# Side-chain swaps in a nanobody against a creatinase N-terminal domain

A binder to this site must cover leucine, alanine and proline side chains while accommodating the charged and polar groups beside them, on a surface made of helix, loop and strand. The target was a creatinase N-terminal domain-containing protein from unclassified Acidobacteriota, possibly a single domain of it, and the binder was a nanobody. All structures were computed, and their effects on binding were judged by a model's score rather than measured.

Target sequence: MELTEAHLRRLQSLLAAGFAPISFPLFPAQAAVEKYGFAALLQPVEAGRFQLAAQPGFLIEGNLAVLVEQGGEQWFVWKSRRVRATPKLLADLGRFREELERALEIAGIV

Starting nanobody: QVQLQESGGGLVQAGGSLRLSCAASGSSIIVIKMGWYRQAPGKQREFVAISGYSDTDYAGSVKGRFTISRDNAKNTVYLQMNSLEPEDTAVYYCNVETFLGEYWGQGTQVTVSA

Predicted complex (target, then binder):
């Protein structure tokens, strides 16, 4: 689905909420935002809304690193680079996702 | 639709300075990256500098002499070019990446005389 004017206005609201726009070479033309070192790819859906295209990741030198388990520990991995997903980083990832989902109005019943 | 307006080119003596500007306009645009490329006669277009939302990068040949800056409220990017050399002579092109696609300016001539 292509971005409509309603999608663009919602992206502008994300920017007002402190998210920054970002792009990745592997996902050309994919809407994406970042905040405090985490990023998410956004899938446009009907009515100017978005959903997460994938689980949010950590930025390693501007590249989207995904969370995986290796050797009984969790790591953010991009190609040959990795950062251990400490309890603090996992908490920050959760906070990033909660803030983003709230701003996108994906939150469940409250 | 995104329109780009470039300005600031011209003729300058070696050792001089110029400041290029490029303003992006259009309804509901969201600019991801803004930057500058250049093309000298008989050469391929080459990267000069780019500004993302929080980071910048430069070609090695201009690092330390050129400074890119950005005014996000105006969707405007600037290139301050100091210590200009004749080899900097080229048409300079603004490049803007948005969520709707990539856009190029028509180019502005920079000529550095010995």
């Amino acid at each position: 689905m292509e971005l409509t004017e309603a999608h663009l206005r919602r992206l502008q609201s994300l920017l007002a909420a402190g998210f920054a726009p970002i792009s990745f070479p592997l996902f050309p033309a994919q809407a994406a935002v970042e905040k405090y070192g985490f990023a998410a790819l956004l899938q446009p859906v009907e009515a100017g809304r978005f959903q997460l295209a994938a689980q949010p990741g950590f930025l390693i030198e501007g590249n989207l690193a995904v969370l995986v388990e290796q050797g009984g520990e969790q790591w953010f991995v991009w190609k040959s680079r990795r950062v251990r997903a400490t309890p603090k980083l996992l908490a920050d990832l959760g906070r990033f996702r909660e803030e983003l989902e709230r701003a996108l109005e994906i939150a469940g019943i409250v | 639709q995104v329109q780009l307006q470039e300005s600031g080119g011209g003729l300058v003596q070696a050792g001089g300075s110029l400041r290029l500007s490029c303003a992006a306009s259009g309804s509901s645009i969201i600019v991801i990256k803004m930057g500058w490329y250049r093309q000298a006669p008989g050469k391929q277009r080459e990267f000069v500098a780019i500004s993302g939302y929080s980071d910048t990068d430069y070609a090695g040949s201009v690092k330390g002499r050129f400074t890119i800056s950005r005014d996000n409220a105006k969707n405007t990017v600037y290139l301050q070019m100091n210590s200009l050399e004749p080899e900097d002579t080229a048409v300079y092109y603004c490049n803007v990446e948005t969520f709707l696609g990539e856009y190029w300016g028509q180019g502005t001539q920079v000529t550095v005389s010995a």

Residues are numbered sequentially along each chain, not by an antibody scheme. Each step made one or more swaps in the template, the best design up to that point, and was compared with it.

## S28L

The binder's Ser28, in CDR1, hydrogen-bonded to the target's Glu5 and lay against its Leu8. Swapping it for leucine was predicted to strengthen binding, and S28L entered the template. Leu28 lost the hydrogen bond but rested on the target's Glu5, Leu8 and Arg9. The carbon stems of charged side chains offer nonpolar surface, and covering more of this helix probably outweighed the lost bond.

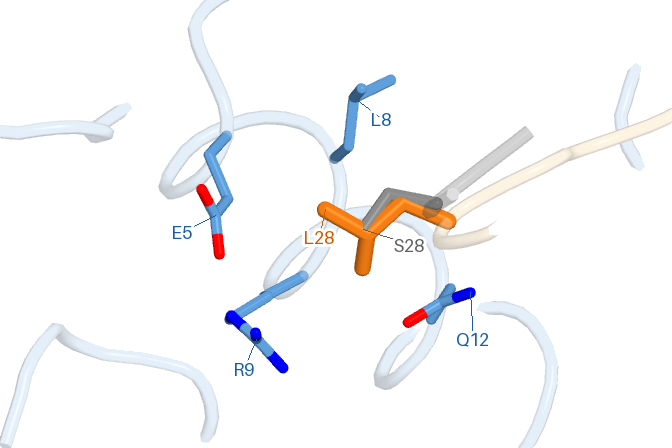
S28L beside the target's Glu5, Leu8, Arg9 and Gln12, with the old side chain gray, the new one orange and target residues blue. Each close-up shows one of several predicted models, with close polar atoms joined by dashes; the text counts only contacts that most of the models share.

## L100D

In CDR3, the binder's Leu100, which contacted the target's Leu8, became aspartate. Predicted affinity fell, and the swap was dropped. Asp100 only grazed the target's Leu3 and Leu8, which offer a carboxylate nothing to repay the likely cost of shedding water.

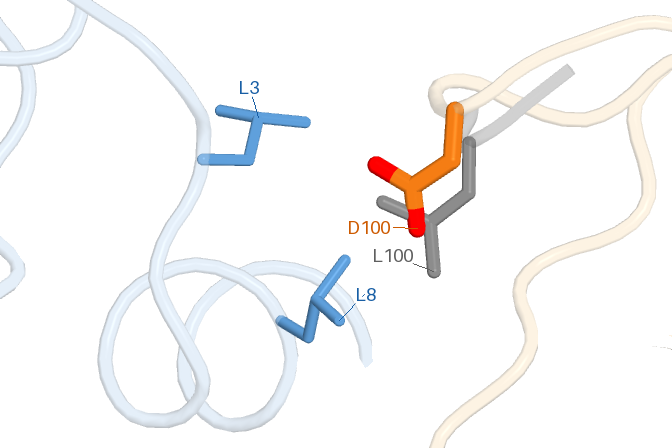
L100D with the target's Leu3 and Leu8.

## L100F

The same binder leucine, resting on the target's Leu8, was next replaced with phenylalanine. This variant was inferior by the score, so Leu100 stayed. The ring reached both Leu3 and Leu8 of the target, so the contacts do not explain the loss. Being hydrophobic was apparently not enough here.

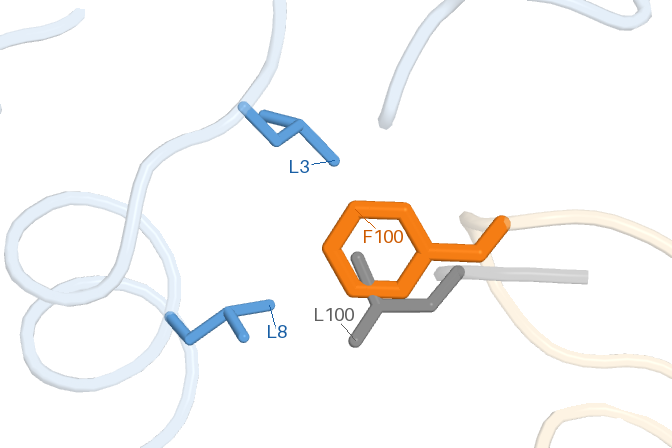
The target's Leu3 and Leu8 around L100F.

## F99Y

The binder's Phe99, in CDR3, sat among the target's Leu3, Leu11, Pro21 and Ala31. With tyrosine in its place, predicted affinity rose, and F99Y was carried forward. Tyr99 kept all these contacts and added a hydrogen bond to the backbone of the target's Ala32. The hydroxyl probably found a partner at the edge of the nonpolar patch without disturbing the ring.

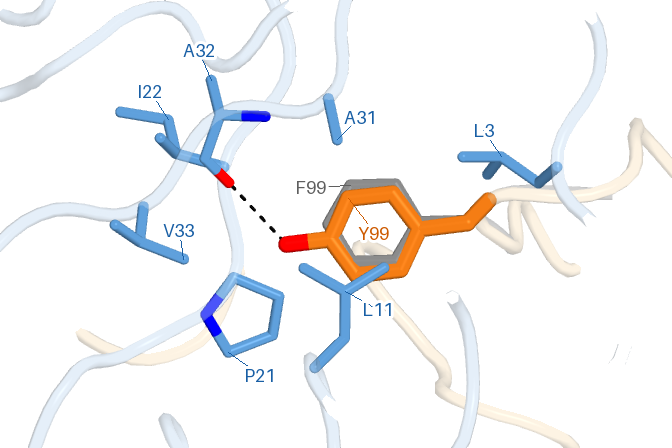
F99Y among target residues including Leu3, Leu11, Pro21, Ala31 and Ala32.

## Y53F, S54A and Y99F

Each of these swaps removed a binder hydroxyl. In CDR2, Tyr53 lay on the target's Ala20 and Pro21, and Ser54 hydrogen-bonded to its Glu34, while Tyr99 held the nonpolar patch and the Ala32 backbone. The combination was predicted to weaken binding greatly and was discarded.

Phe53 retained only the target's Ala20, Ala54 had no stable contact, and Phe99 lost the target's Leu3 and the backbone bond. The reversal at position 99 probably contributed, given the preceding step, but the loss could not be apportioned.

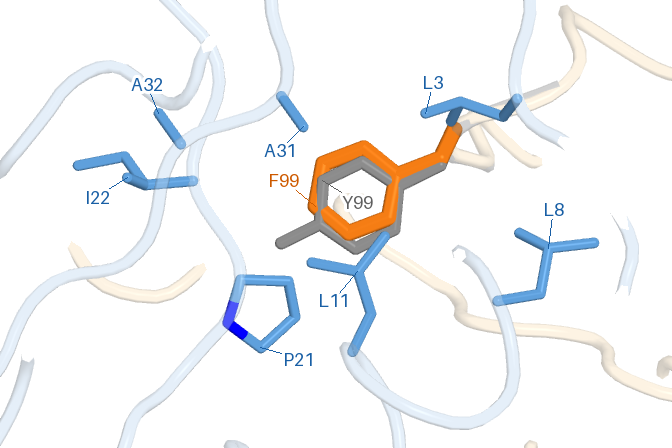
Y99F with target residues including Leu3, Leu11, Pro21 and Ala32.

## I29L

The binder's Ile29, in CDR1, only brushed the target's Gln12. Leucine left predicted affinity essentially unchanged, and the template was kept. Leu29 was equally peripheral, which may explain the tolerance. The binder's Leu100 gained contact with the target's Leu3, without evident benefit.

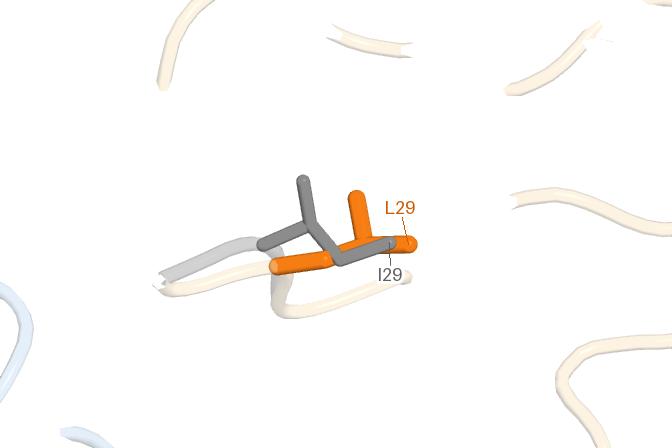
I29L, with no target residue near enough to be drawn.

## Y99D

Aspartate replaced the binder's Tyr99, which contacted the target's Leu3, Leu11, Pro21 and Ala31 and bonded to its Ala32 backbone. The variant was far inferior by the score and was rejected. No reliable binding pose emerged. A short, charged side chain would probably leave the ring's space unfilled and be poorly solvated among these nonpolar groups.

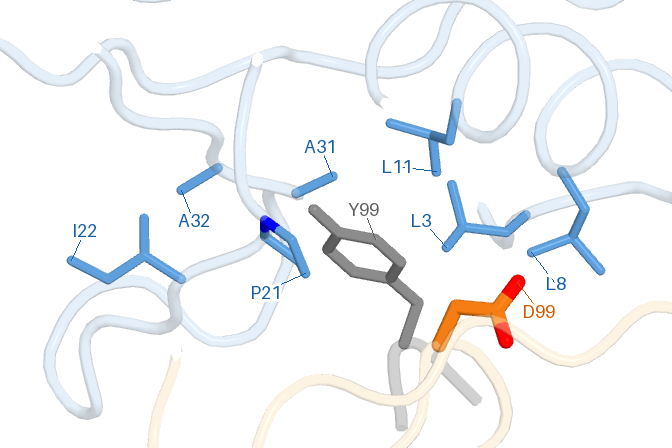
Y99D overlaid on the template's pose, with target residues including Leu3, Leu11, Pro21 and Ala31.

## Y53W

The binder's Tyr53, lying on the target's Ala20 and Pro21, was enlarged to tryptophan. The two designs were about level by the score, so the swap was not adopted. Trp53 preserved both contacts and extended to the target's Leu15. There seemed to be room for the larger ring, although the added contact brought no clear gain.

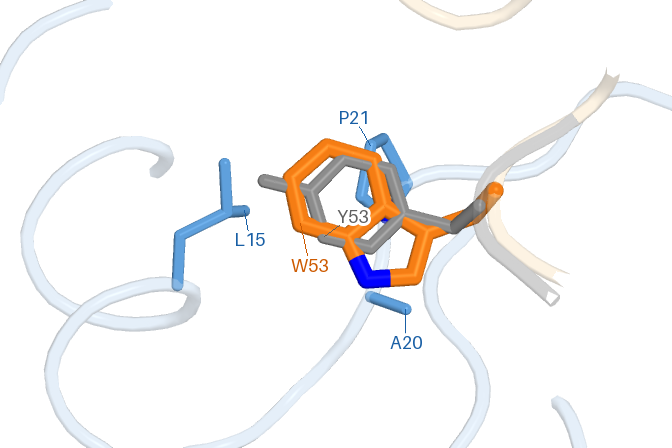
Y53W against the target's Leu15, Ala20 and Pro21.

## V31F, I32L and Y53V

Of these binder residues, Val31 in CDR1 skimmed the target's Pro21, Ile32 covered its Pro21, Ile22 and Ser23, and Tyr53 met its Ala20 and Pro21. Predicted affinity fell steeply with the three swaps, and none was kept. The model could not place the nanobody with confidence. All three positions bordered the target's Pro21, so the fit around that loop may have been spoiled.

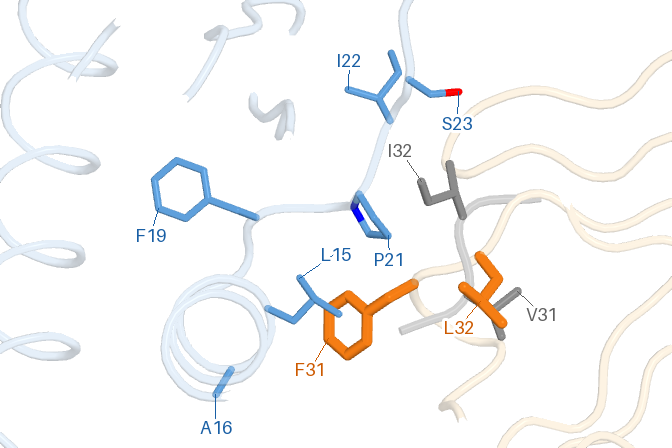
V31F and I32L overlaid on the template's pose, near target residues including Pro21, Ile22 and Ser23.

## Y99A

This swap cut the binder's Tyr99 back to alanine, removing the side chain that spanned the target's Leu3, Leu11, Pro21, Ala31 and Ala32. Binding was predicted to weaken sharply, and tyrosine remained. The pose became uncertain. Because alanine adds neither charge nor bulk, the result suggested that the ring itself anchored the interface.

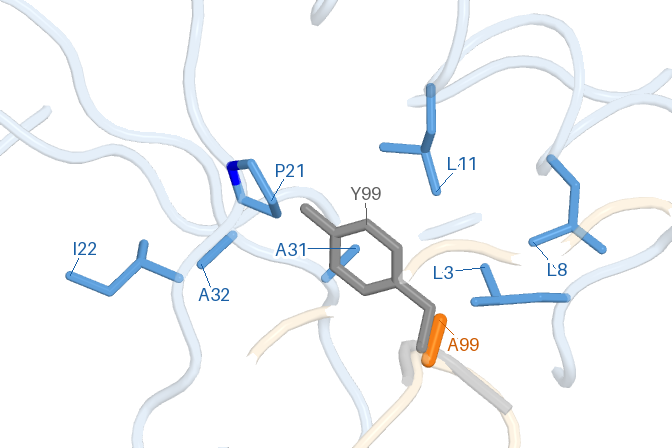
Y99A superposed on the template's pose, with target residues including Leu3, Leu11, Pro21 and Ala31.

## L28Y, I32S and Y99H

The binder's Leu28 lay along the target's Glu5, Leu8 and Arg9, Ile32 on its Pro21 to Ser23, and Tyr99 in its nonpolar patch. By the score, the triple variant was much inferior, and it was set aside. It had no dependable pose. Serine and histidine are smaller and more polar than the residues they replaced and may have packed poorly, though neither was tested alone.

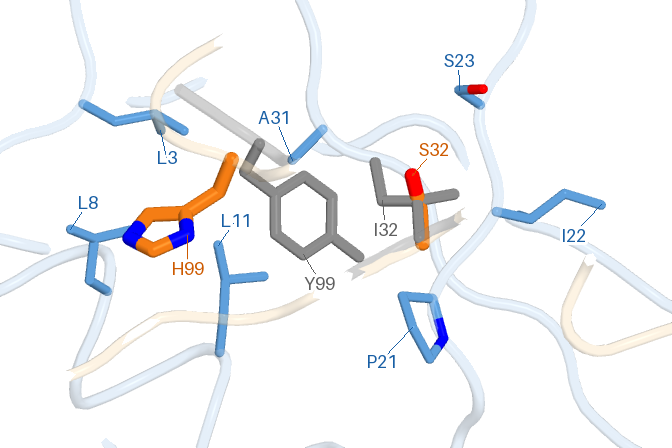
Y99H and I32S overlaid on the template's pose, with target residues including Leu11, Pro21, Ile22 and Ser23.

## I29L, Y53W and S54Y

In the template, the binder's Ile29 grazed the target's Gln12, Tyr53 lay on its Ala20 and Pro21, and Ser54 bonded to its Glu34. Together the swaps were predicted to strengthen binding, and all three joined the template.

Leu29 stayed peripheral, Trp53 again reached the target's Leu15, and Tyr54 traded the hydrogen bond for packing against the target's Ala20 and Glu34. Elsewhere, the binder's Leu100 gained the target's Leu3, and the binder's Ile30 lost the target's Leu8. Since I29L and Y53W had each been neutral, the gain probably came from the new ring at 54, either alone or in concert with them.

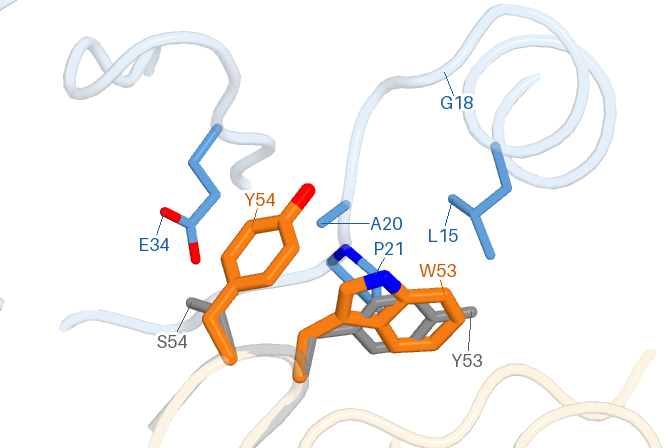
Y53W and S54Y with the target's Leu15, Gly18, Ala20, Pro21 and Glu34.

## L28N, I30G and L100F

The binder's Leu28 covered the target's Glu5, Leu8 and Arg9, Ile30 in CDR1 met its Leu11, Gln12 and Pro21, and Leu100 touched its Leu3 and Leu8. A large fall in predicted affinity followed these swaps, which were discarded. No trustworthy pose was found. Asparagine and glycine probably stripped nonpolar contact from the target helix, and L100F had been unfavorable alone in an earlier template.

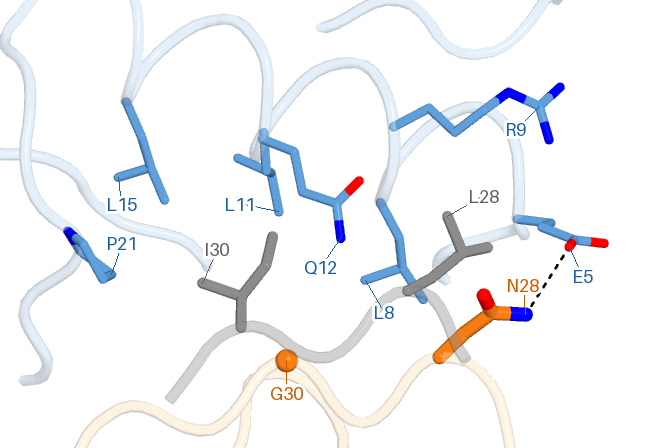
L28N and I30G beside target residues including Glu5, Leu8, Leu11, Gln12 and Pro21.

## I30V

Valine shortened by one carbon the binder's Ile30, which bridged the target's Leu11, Gln12 and Pro21. This was predicted to weaken binding, so isoleucine was retained. Val30 kept the target's Gln12 and picked up Leu15 but lost Leu11 and Pro21. The extra carbon was probably needed to span helix and loop.

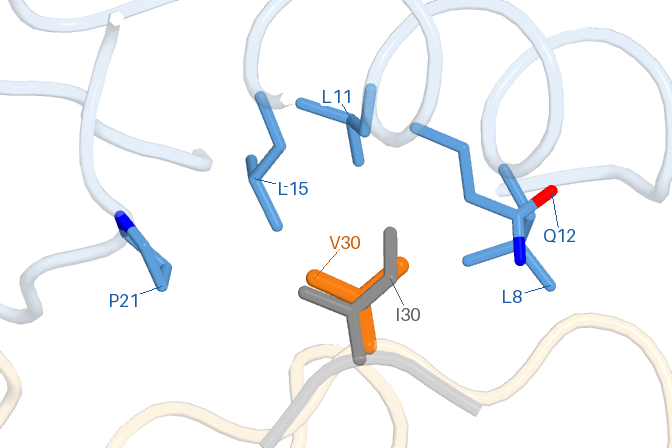
I30V with the target's Leu8, Leu11, Gln12, Leu15 and Pro21.

## L29A, I30L and E97F

Here the binder's Leu29 skimmed the target's Gln12, Ile30 contacted its Leu11, Gln12 and Pro21, and Glu97 in CDR3 hydrogen-bonded to its Ser23. The variant proved far inferior by the score and went no further. Its placement on the target was unresolved. Phenylalanine cannot make the glutamate's hydrogen bond, and leucine branches differently from isoleucine, so either change may have mattered.

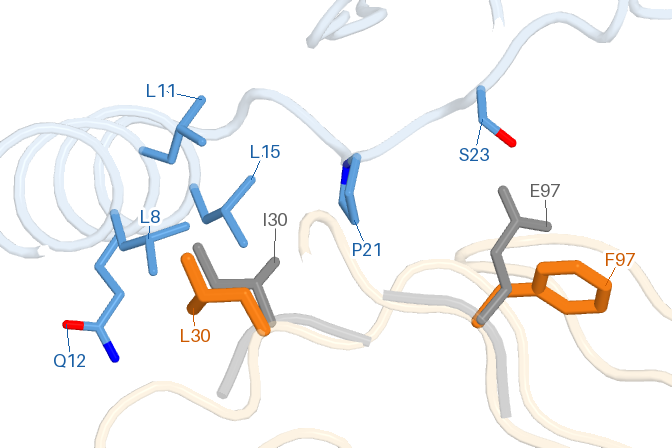
I30L and E97F with target residues including Leu11, Gln12, Pro21 and Ser23.

## L29Y, I30L and I32T

These CDR1 swaps replaced the binder's Leu29, marginally touching the target's Gln12, and its Ile30 and Ile32, which both met the target's Pro21. Predicted affinity fell markedly, and the template stood. The model gave no convincing pose. I30L recurred from the preceding step, hinting that shape mattered at this position, but the polar Thr32 or bulky Tyr29 could also have been responsible.

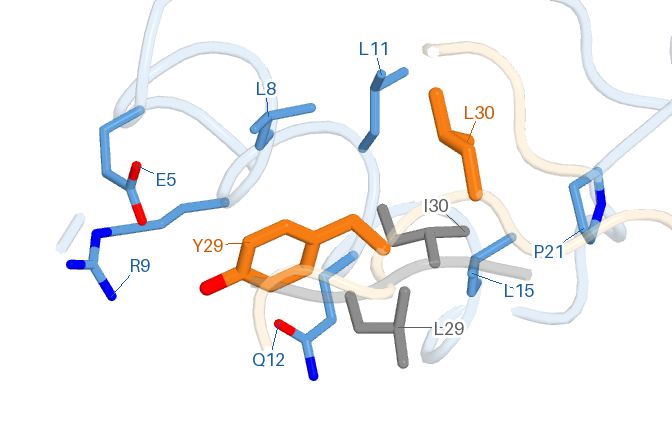
I30L and L29Y near target residues including Leu8, Leu11, Gln12 and Pro21.

## Y54I

The binder's Tyr54, resting on the target's Ala20 and Glu34, became isoleucine. Binding was predicted to weaken, and tyrosine was kept. Ile54 lost the target's Ala20 and made only glancing contact with Glu34. It probably offered neither the ring's reach nor the hydrogen bond that serine had made.

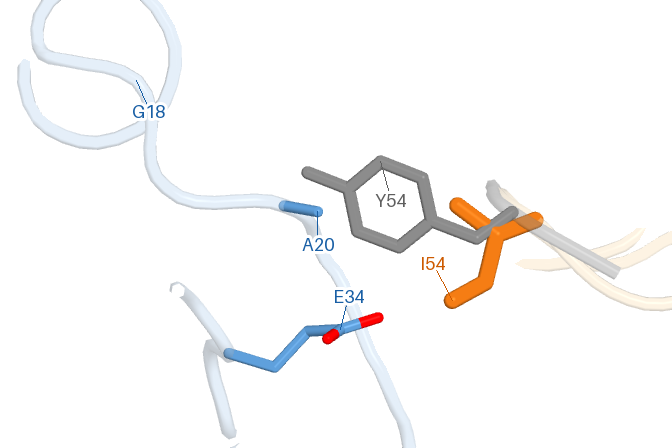
Y54I with the target's Gly18, Ala20 and Glu34.

## L28W, I30W and W53I

The binder's Leu28 and Ile30 lay along the target helix from Glu5 to Gln12, with Ile30 also touching Pro21, while Trp53 covered the target's Leu15, Ala20 and Pro21. This set of swaps was greatly inferior by the score and was not carried forward. No pose could be assigned confidently. The new tryptophans may have crowded the helix while Ile53 left the loop underpacked, but these effects were not separated.

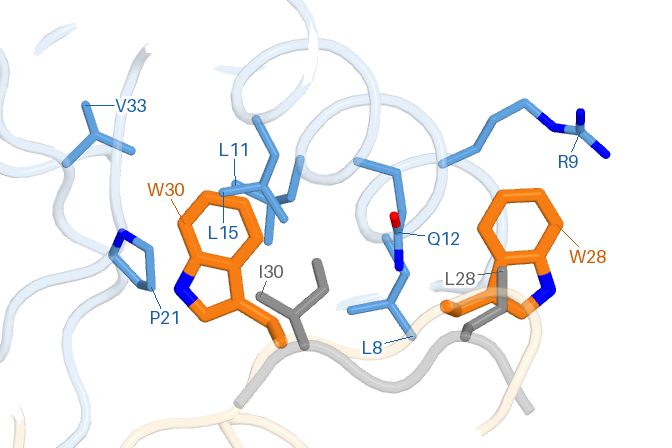
I30W and L28W with target residues including Leu8, Arg9, Leu11, Gln12 and Pro21.

## The resulting design and what the target favors

The best design carried S28L, I29L, Y53W, S54Y and F99Y. It was far superior to the starting nanobody by the score, and its interface was predicted with confidence.

Final nanobody: QVQLQESGGGLVQAGGSLRLSCAASGSLLIVIKMGWYRQAPGKQREFVAISGWYDTDYAGSVKGRFTISRDNAKNTVYLQMNSLEPEDTAVYYCNVETYLGEYWGQGTQVTVSA

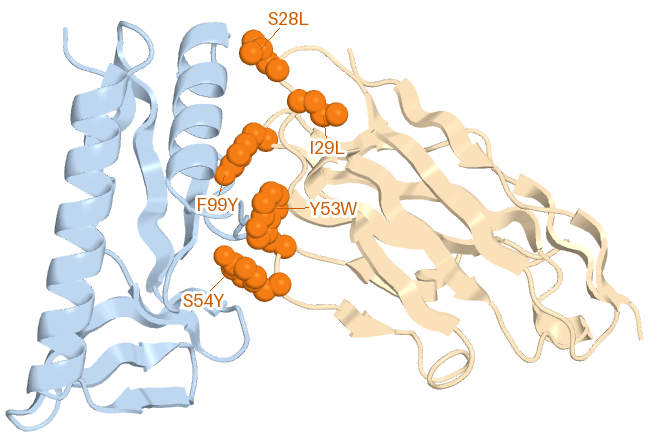
The whole final complex, with the target pale blue, the binder pale orange and side chains that differ from the start as orange spheres.

The predictions favored an aromatic anchor at binder position 99, preferably tyrosine, which covered the target's Leu3, Leu11, Pro21 and Ala31 and bonded to its Ala32 backbone. Around it they favored aliphatic binder residues: Leu28 along the target helix, Ile30 between the target's Leu11 and Pro21, and Leu100 against its Leu3 and Leu8.

In CDR2, tyrosine or tryptophan suited position 53 over the target's Ala20 and Pro21, and tyrosine suited position 54 beside its Glu34. Position 29 accepted isoleucine or leucine. The binder's Ile32 on the target loop and its Glu97, bonded to the target's Ser23, appeared worth keeping, although both were changed only in combinations.

The predictions argued against aspartate at binder positions 99 and 100, alanine at 99, valine at 30, phenylalanine at 100 and isoleucine at 54. Overall, they favored nonpolar side chains of the right size and shape, with polar groups placed where the target offered a partner.